Sequence changes in a minibinder against the 13 kDa ribonucleoprotein-associated protein of Eremothecium gossypii

The starting design was an 86-residue minibinder, modelled with three helices and an acidic loop against a mostly helical face of its target, the Eremothecium gossypii 13 kDa ribonucleoprotein-associated protein. All structures and outcomes here reflect a computational model's view of the interface, not laboratory measurements.

Target sequence: MSSTPNPKAFPLADAALTQQILDVVQQASNMRQLKKGANEATKTLNRGISEFIIMAADCEPIEILLHLPLLCEDKNVPYVFVPSRVALGRACGVSRPVIAASITTNDASAIKSQIYAVKDKIETLLI

Starting design: PPPPLGTYYDRLVELFSQMNPEQLAAFIEYFLRELEEDDDDDDDDDYADLLLVYRAIAEVIATNPEYSPLEPPFERLRDFFRRRFQ

Predicted structure:
Amino acid sequence: MSSTPNPKAFPLADAALTQQILDVVQQASNMRQLKKGANEATKTLNRGISEFIIMAADCEPIEILLHLPLLCEDKNVPYVFVPSRVALGRACGVSRPVIAASITTNDASAIKSQIYAVKDKIETLLI
Amino acid sequence: PPPPLGTYYDRLVELFSQMNPEQLAAFIEYFLRELEEDDDDDDDDDYADLLLVYRAIAEVIATNPEYSPLEPPFERLRDFFRRRFQ
Repeated sequence: MSSTPNPKAFPLADAALTQQILDVVQQASNMRQLKKGANEATKTLNRGISEFIIMAADCEPIEILLHLPLLCEDKNVPYVFVPSRVALGRACGVSRPVIAASITTNDASAIKSQIYAVKDKIETLLI
Repeated sequence: PPPPLGTYYDRLVELFSQMNPEQLAAFIEYFLRELEEDDDDDDDDDYADLLLVYRAIAEVIATNPEYSPLEPPFERLRDFFRRRFQ
């Protein structure tokens, strides 16, 4: 009933990629390379400092998020849905659900190669 | 011809036009809640795409009488942008 993935939450990461995305989100949060929330994500896209955008497929209504894929396409930034806003919130280091987050650019970052490995996988899903 | 300035805007207007009033109300409430939680140290230029979102909602509400019950929640959103950009 309500457990079926929303078809508008495209692309949806599979279980293995989801875990890899959430690990990167947690590390980015620790490195202060993460912005949380749909409006903060929009600002990173406007500034041109977003590597990729993560959204939660269990956001209800999903329509709250659907301007973000449009903006990502306009800015040529990869985006992906993960299944759970609770899991995304936990990876972001907060005790509340998070429906959208942005990994921000830092050329000197210790986690740059891990971010780019995930970004490359997300780009493959968007083809 | 040059790419239209309103390609993202036109897609936003279409997106909001396809929402039922309950969905658009939920969008407005979430959008406003995040704006009110915002850290005020961000540059006004950082709001450019958020302003386009606001303008697209305004156009949809203004051109569709079925959305007239959304005027009260939308008025709070309008007040936010008027205060920010006056």

Binder helix 1 lay across target L66, H67, L70 and L71. Helix 2 covered target P61, E63 and I64 and reached the backbone of target A38 and N39. The acidic loop and helix 3 faced the positively charged target residues K43, R47 and K75. Each round altered the best design so far, called the baseline. Residues belong to the binder unless marked as the target's.

1. The first round made M19N+F27T+Y30W+F31Y. M19 had touched target E63, F27 target I64 and H67, Y30 target A38, I64 and I99, and F31 target N39. Predicted binding was greatly reduced. The model could not place the variant reliably, leaving no contacts from which to judge the individual changes.

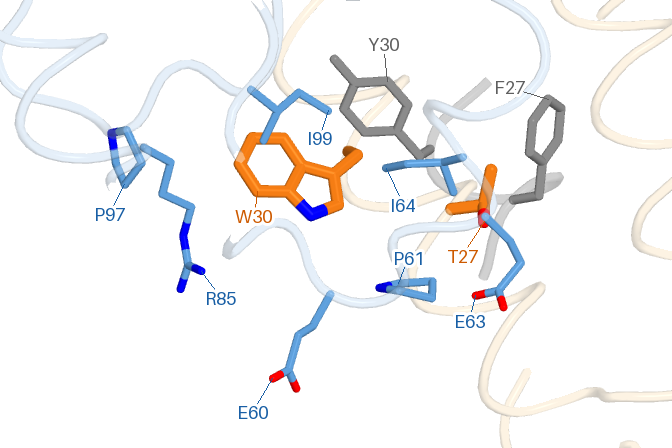
Y30W and F27T near target P61, E63, I64 and I99, with old side chains gray, new ones orange and target residues blue. Each close-up shows one of several predicted models, with close polar atoms joined by dashes; the text counts only contacts that most of the models share.

2. Q23I+F27H replaced a glutamine hydrogen-bonded to target E63 and the ring resting on target I64 and H67. Predicted affinity was much lower. I23 touched target P61 and E63 without the hydrogen bond, and H27 kept only target I64. Either loss may have mattered.

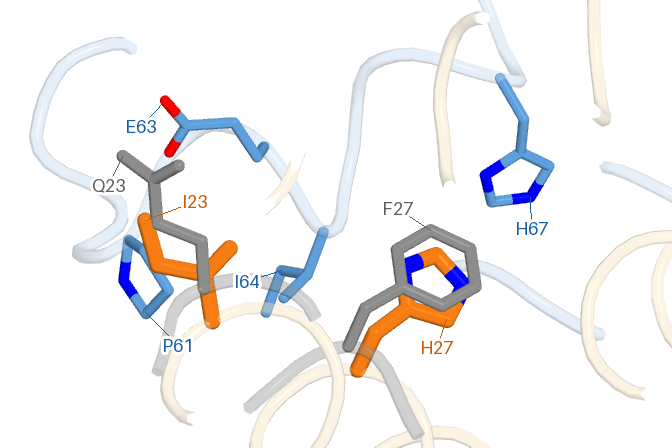
F27H and Q23I beside target P61, E63, I64 and H67.

3. Q23M+F27S+L35Y+D45N changed the same two positions, along with L35, which grazed target N39, and D45, which had a backbone hydrogen bond with target N46. The set was predicted to be strongly deleterious. Both hydrogen bonds, at positions 23 and 45, disappeared, and S27 hardly reached the target. Y35 gained contact with target N39, but this probably could not offset those losses.

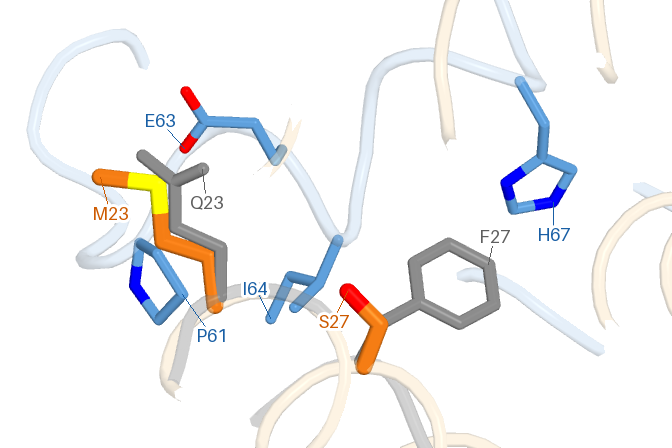
Q23M and F27S with target P61, E63, I64 and H67.

4. This round tested R11Y+L12F+M19F+A48L. R11 had touched target L70 and formed a salt bridge with target E73, while L12, M19 and, marginally, A48 met target H67, E63 and N46, respectively. By the model, the variant was far less likely to bind. No dependable pose emerged, so crowding by the added rings and loss of the salt bridge remained conjectures.

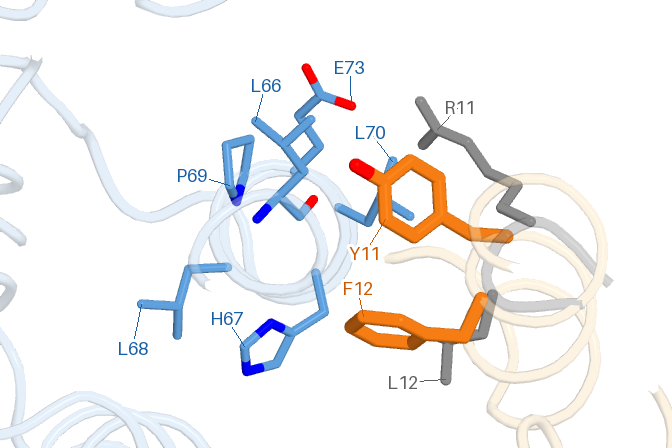
R11Y and L12F, overlaid on the baseline pose, near target H67, L70 and E73.

5. A26I+E34L altered an alanine lying against target P61 and I64 and a glutamate hydrogen-bonded to the backbone of target A38 and N39. The pair was predicted to be severely damaging. I26 touched only target P61, and L34 kept only a backbone hydrogen bond with target N39. A leucine side chain cannot accept hydrogen bonds from backbone amides, a plausible cause, though extra bulk at position 26 may have contributed.

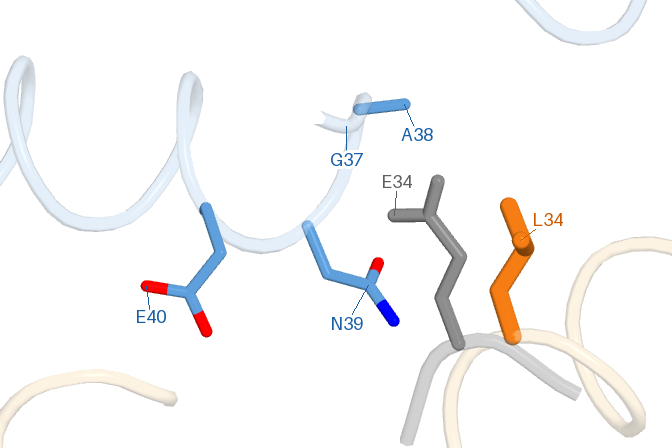
E34L beside target G37, A38, N39 and E40.

6. In M19N+D49S, the methionine had contacted target E63, and the aspartate had touched target N46 and L71 and paired with target K75. Predicted binding was sharply reduced. The binder's placement became uncertain. Serine cannot make the salt bridge, but M19N, also present in round 1, could equally have been responsible.

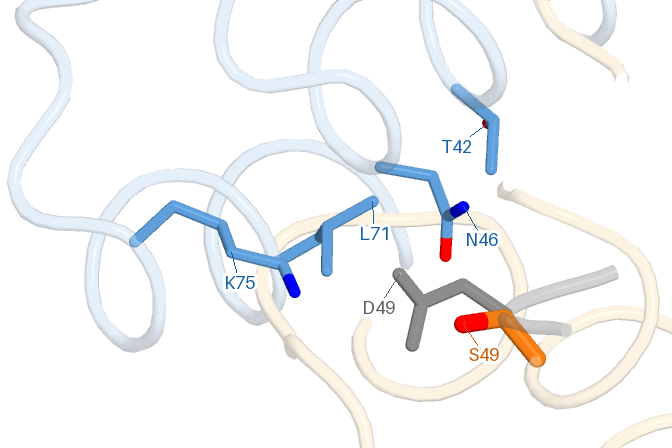
D49S, overlaid on the baseline pose, near target N46, L71 and K75.

7. Y8F+D45S changed the tyrosine lying on target L70, L71 and D74 and the aspartate with a backbone hydrogen bond to target N46. Predicted affinity was higher, and the variant became the baseline. Both positions kept their contacts, and D49 gained a backbone hydrogen bond with target N46. Removing a hydroxyl beside two leucines, or a charge from a crowded acidic stretch, may have helped.

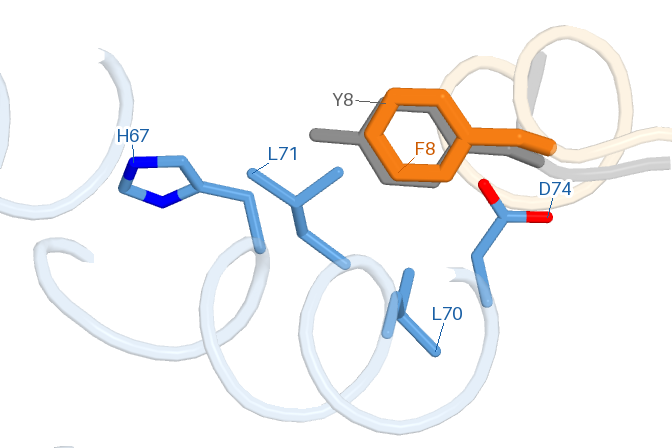
Y8F with target H67, L70, L71 and D74.

8. F8M+Y47F replaced the ring on target L70, L71 and D74 and a tyrosine hydrogen-bonded to target K43. The changes were predicted to be neutral, and the baseline was retained. M8 reached the same residues, and F47 still leaned on target K43 without the hydrogen bond. Apparently neither that bond nor a ring at position 8 was essential.

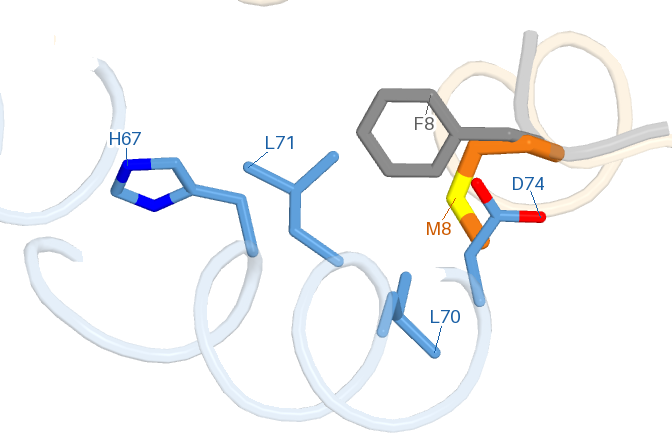
F8M beside target L70, L71 and D74.

9. Next came R11H+Q23E+Y30F+F31D. R11 had paired with target E73, Q23 had hydrogen-bonded to target E63, Y30 had covered target A38, I64 and I99, and F31 had rested on target N39. Predicted affinity was far lower. D31 hydrogen-bonded to target N39, but H11 lost the salt bridge, F30 lost target A38, and E23 put a negative charge beside target E63. Poorer charge matching was a likely contributor.

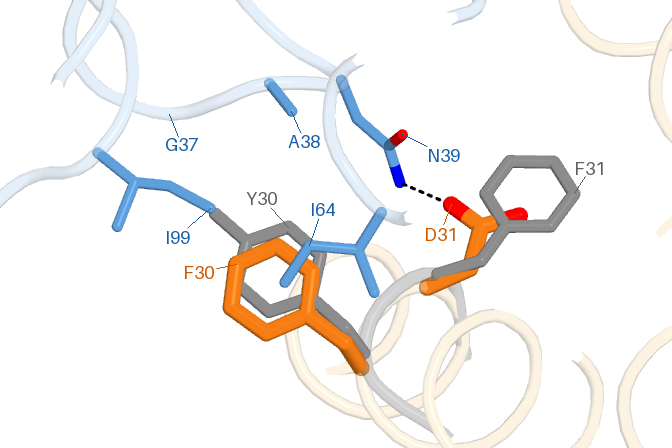
Y30F and F31D near target A38, N39, I64 and I99.

10. F8I+Y30V+F31Q+E34Q changed the rings on target L70, I64 and N39, respectively, and the glutamate holding the backbone of target A38 and N39. Predicted binding was reduced. I8 preserved its position's contacts, whereas V30 reached only target I64, Q31 left target N39, and Q34 lost the hydrogen bond to target A38. The cost therefore probably arose in helix 2.

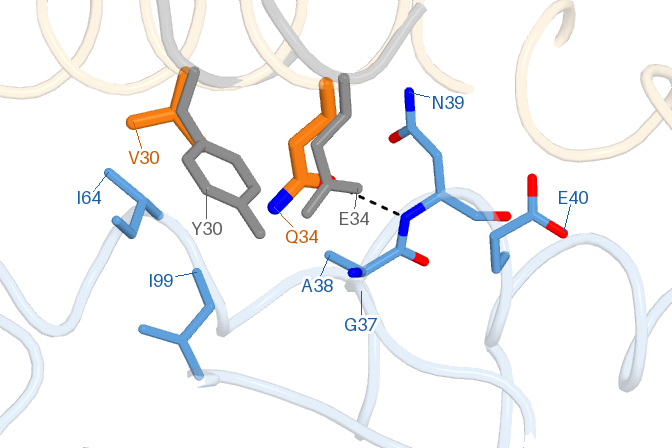
E34Q and Y30V with target A38, N39, I64 and I99.

11. Y30H+A48R replaced the tyrosine over target A38, I64 and I99 and an alanine that only brushed target N46. The pair was predicted to be beneficial and was carried forward. H30 kept target I64 and I99, E34 gained packing against target A38, and R48 lay against target N46, although near the like charge of target K75. A better fit of the smaller ring or the arginine's longer reach could have explained the gain.

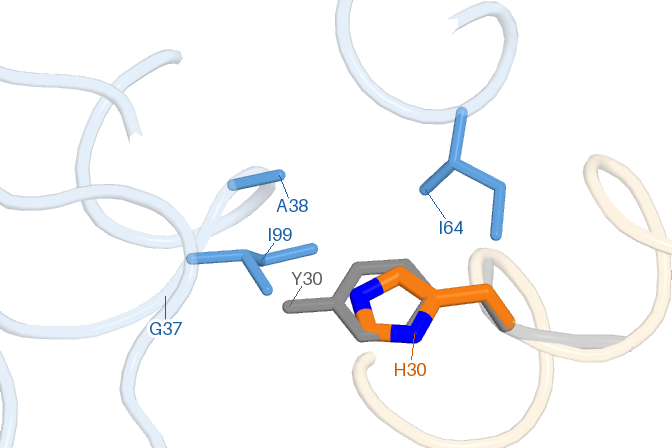
Y30H beside target G37, A38, I64 and I99.

12. D49G+L50G changed the salt-bridge partner of target K75 and a leucine seated on target N39, T42 and K43. The model rated this variant much less likely to bind. G49 scarcely met target N46, and G50 made no lasting contact. Besides removing these interactions, adjacent glycines may have destabilized helix 3.

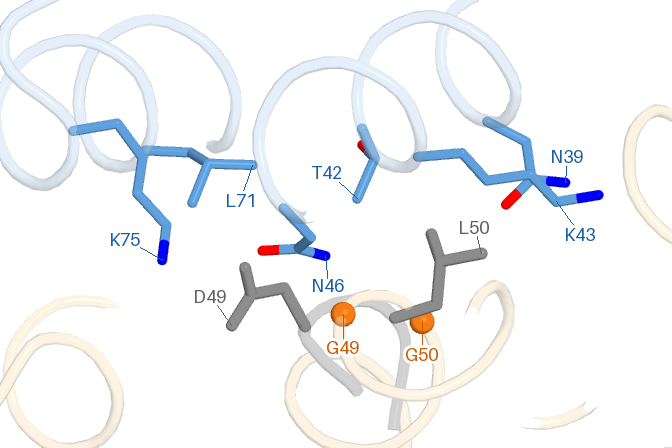
D49G and L50G near target N39, T42, K43 and K75.

13. Before F8N+A26R+L35K+D42N, F8 had covered target L70, L71 and D74, A26 had met target P61 and I64, L35 had grazed target N39, and D42 had paired with target K43. The combination was predicted to be highly deleterious. N8 lost both target leucines, R26 lost target I64, K35 had no stable partner, and N42 formed no salt bridge. Nonpolar packing and charge pairing probably both suffered.

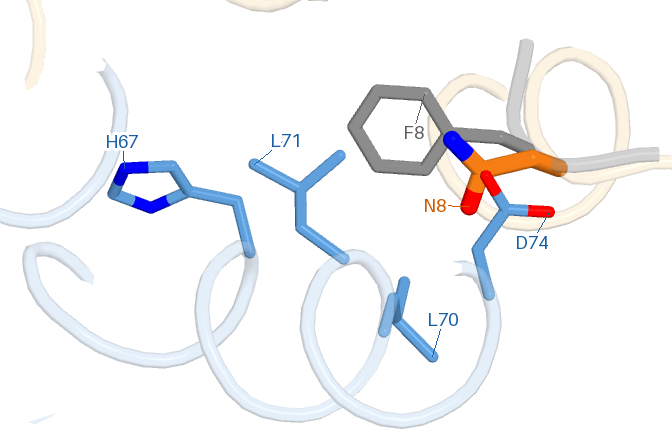
F8N with target H67, L70, L71 and D74.

14. D46F+R48N replaced an aspartate salt-bridged to target R47 and the arginine lying on target N46. Predicted binding was essentially unchanged, and the baseline stood. F46 rested against target R47, N48 made little contact, and D49 gained packing on target N46. Packing may have compensated for the salt bridge. The result also suggested, without isolating it, that R48 was dispensable.

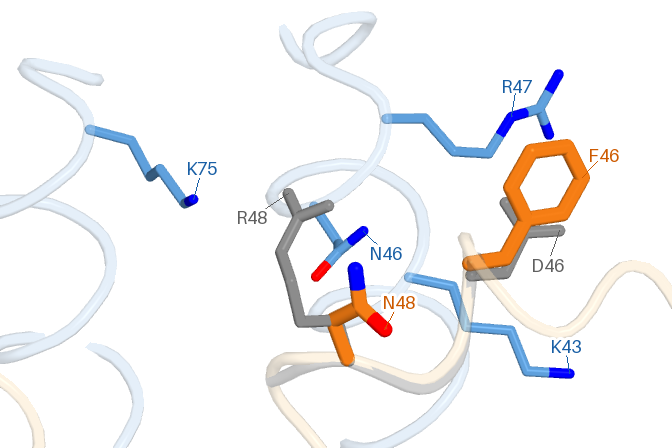
D46F and R48N beside target K43, N46, R47 and K75.

15. R11T+Q23F+L35V+L50E changed the polar partners of target E73 and E63, a leucine skimming target N39, and the leucine on target N39, T42 and K43. Predicted affinity was much lower. The model found no convincing arrangement for the complex, so contacts could not explain the result.

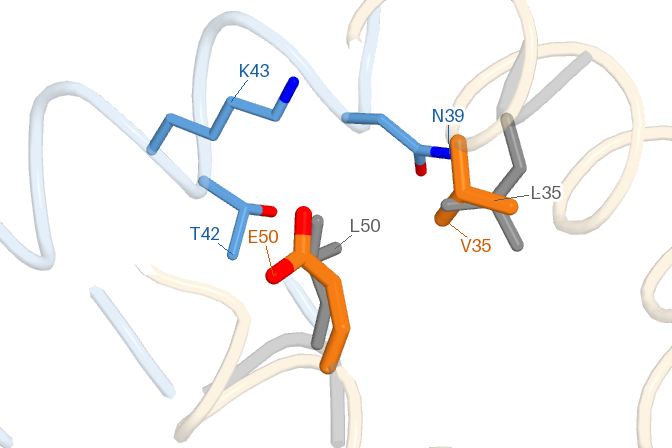
L50E and L35V, overlaid on the baseline pose, near target N39, T42 and K43.

16. L12M+L15W altered two leucines on target H67, of which L15 also touched target L66 and L70. The pair was predicted to be very damaging. M12 kept its contact, but W15 lost target H67, and F8 and R11 lost packing on target D74 and L70, respectively. The bulky tryptophan may have disturbed the seating of helix 1.

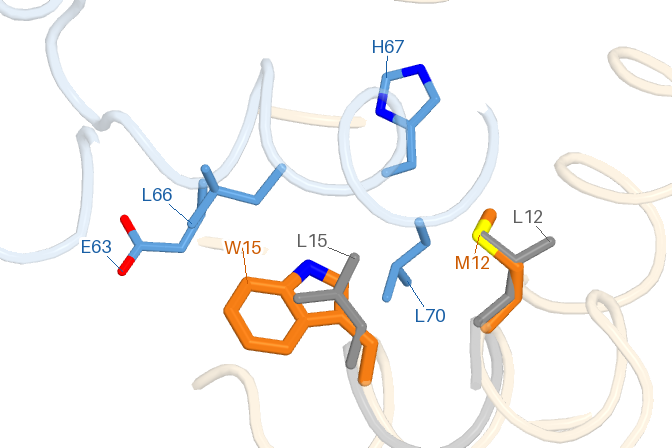
L15W and L12M with target L66, H67 and L70.

17. This round made F8M+L15A+M19A+F27W. F8 and L15 had shared target L70, M19 had touched target E63, and F27 had spanned target I64 and H67. Predicted binding was reduced. W27 added hydrogen bonds to target H67 and the backbone of target I64, but both alanines fell almost out of reach and M8 lost target L70. The lost packing probably outweighed anything the tryptophan offered.

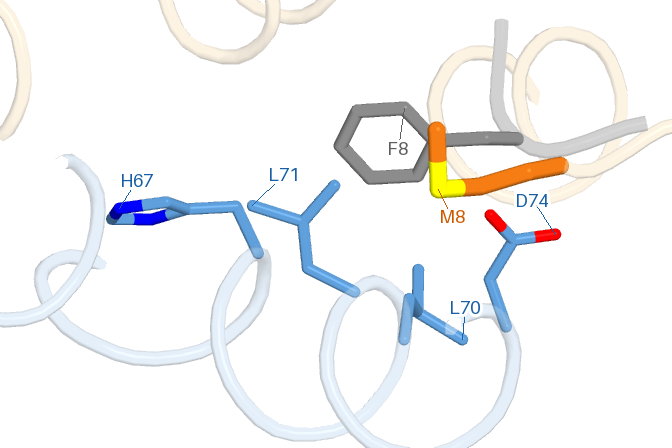
F8M near target H67, L70, L71 and D74.

18. F27I+Y47M replaced the ring on target I64 and H67 and the tyrosine against target K43. The variant was less likely to bind, by the model. I27 touched target E63 and I64 but missed target H67, as L15 now did, and M47 only grazed target K43. Since F47 had been tolerated in round 8, ring packing at either position seemed a likelier cause than the lost hydrogen bond.

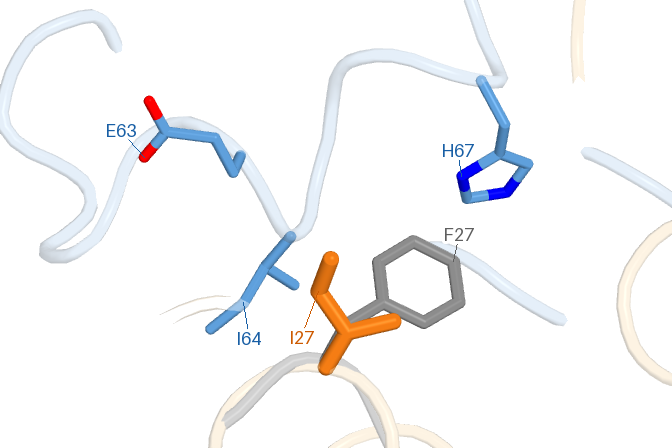
F27I beside target E63, I64 and H67.

19. P1Q+T7R+F8I+E66R changed the ring on target L70, L71 and D74 and three residues with no persistent target contact. Predicted binding was improved, and the variant became the baseline. I8 kept the same partners, and the other three still had none. D46 took over the backbone hydrogen bond with target N46 from S45, and D49 replaced R48 in packing there. These small shifts did not clearly explain the gain, and no single change could be credited.

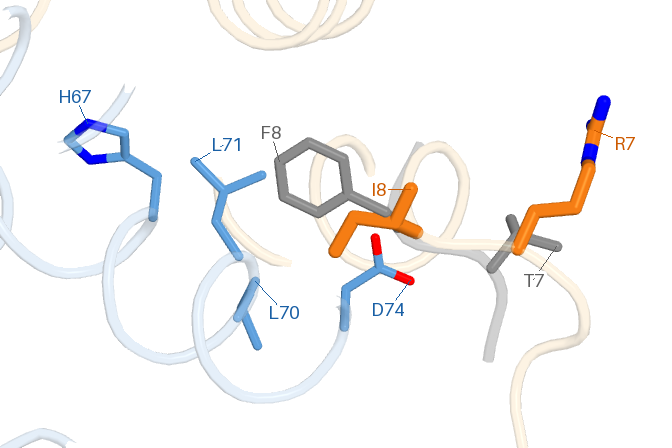
F8I and T7R, shown with target H67, L70, L71 and D74.

The round 19 design was the best overall, with far higher predicted affinity than the start and a confidently modelled interface. It carried P1Q+T7R+Y8I+Y30H+D45S+A48R+E66R.

Final design: QPPPLGRIYDRLVELFSQMNPEQLAAFIEHFLRELEEDDDDDDDSDYRDLLLVYRAIAEVIATNPRYSPLEPPFERLRDFFRRRFQ

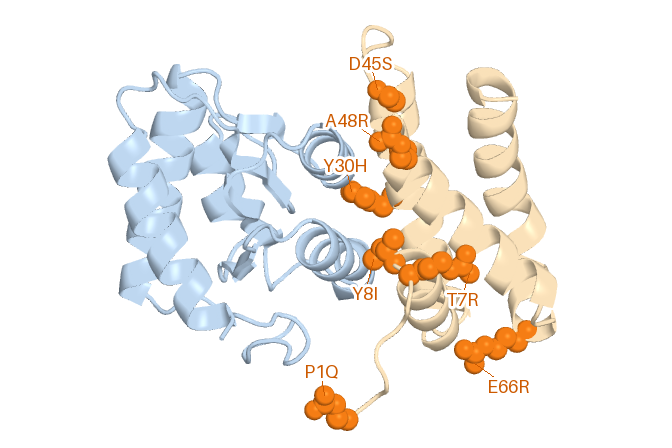
The final complex, with the target pale blue, the binder pale orange and side chains that differ from the start as orange spheres.

Because every round combined changes, preferences at single positions were inferences. The predictions favored nonpolar side chains of moderate size over target L66, H67, L70 and L71: isoleucine, phenylalanine or methionine at binder position 8, and leucine at 12 and 15. Around target P61, E63 and I64, they favored keeping M19, a small A26 and F27, whose ring also reached target H67. Histidine suited position 30, against target I64 and I99, while F31 and L50 covered target N39.

Around this packing, the favored designs kept matched polar partners: R11 for target E73, a neutral Q23 for target E63, E34 for the backbone of target A38 and N39, D38 and D42 for target K43, and D49 for target K75. Positions 45 to 48 were more permissive, although a ring at 47 appeared useful. The predictions disfavored combinations that put an acid beside target E63, a small polar residue at 8 or 27, tryptophan or alanine at 15, leucine at 34, or glycines at 49 and 50.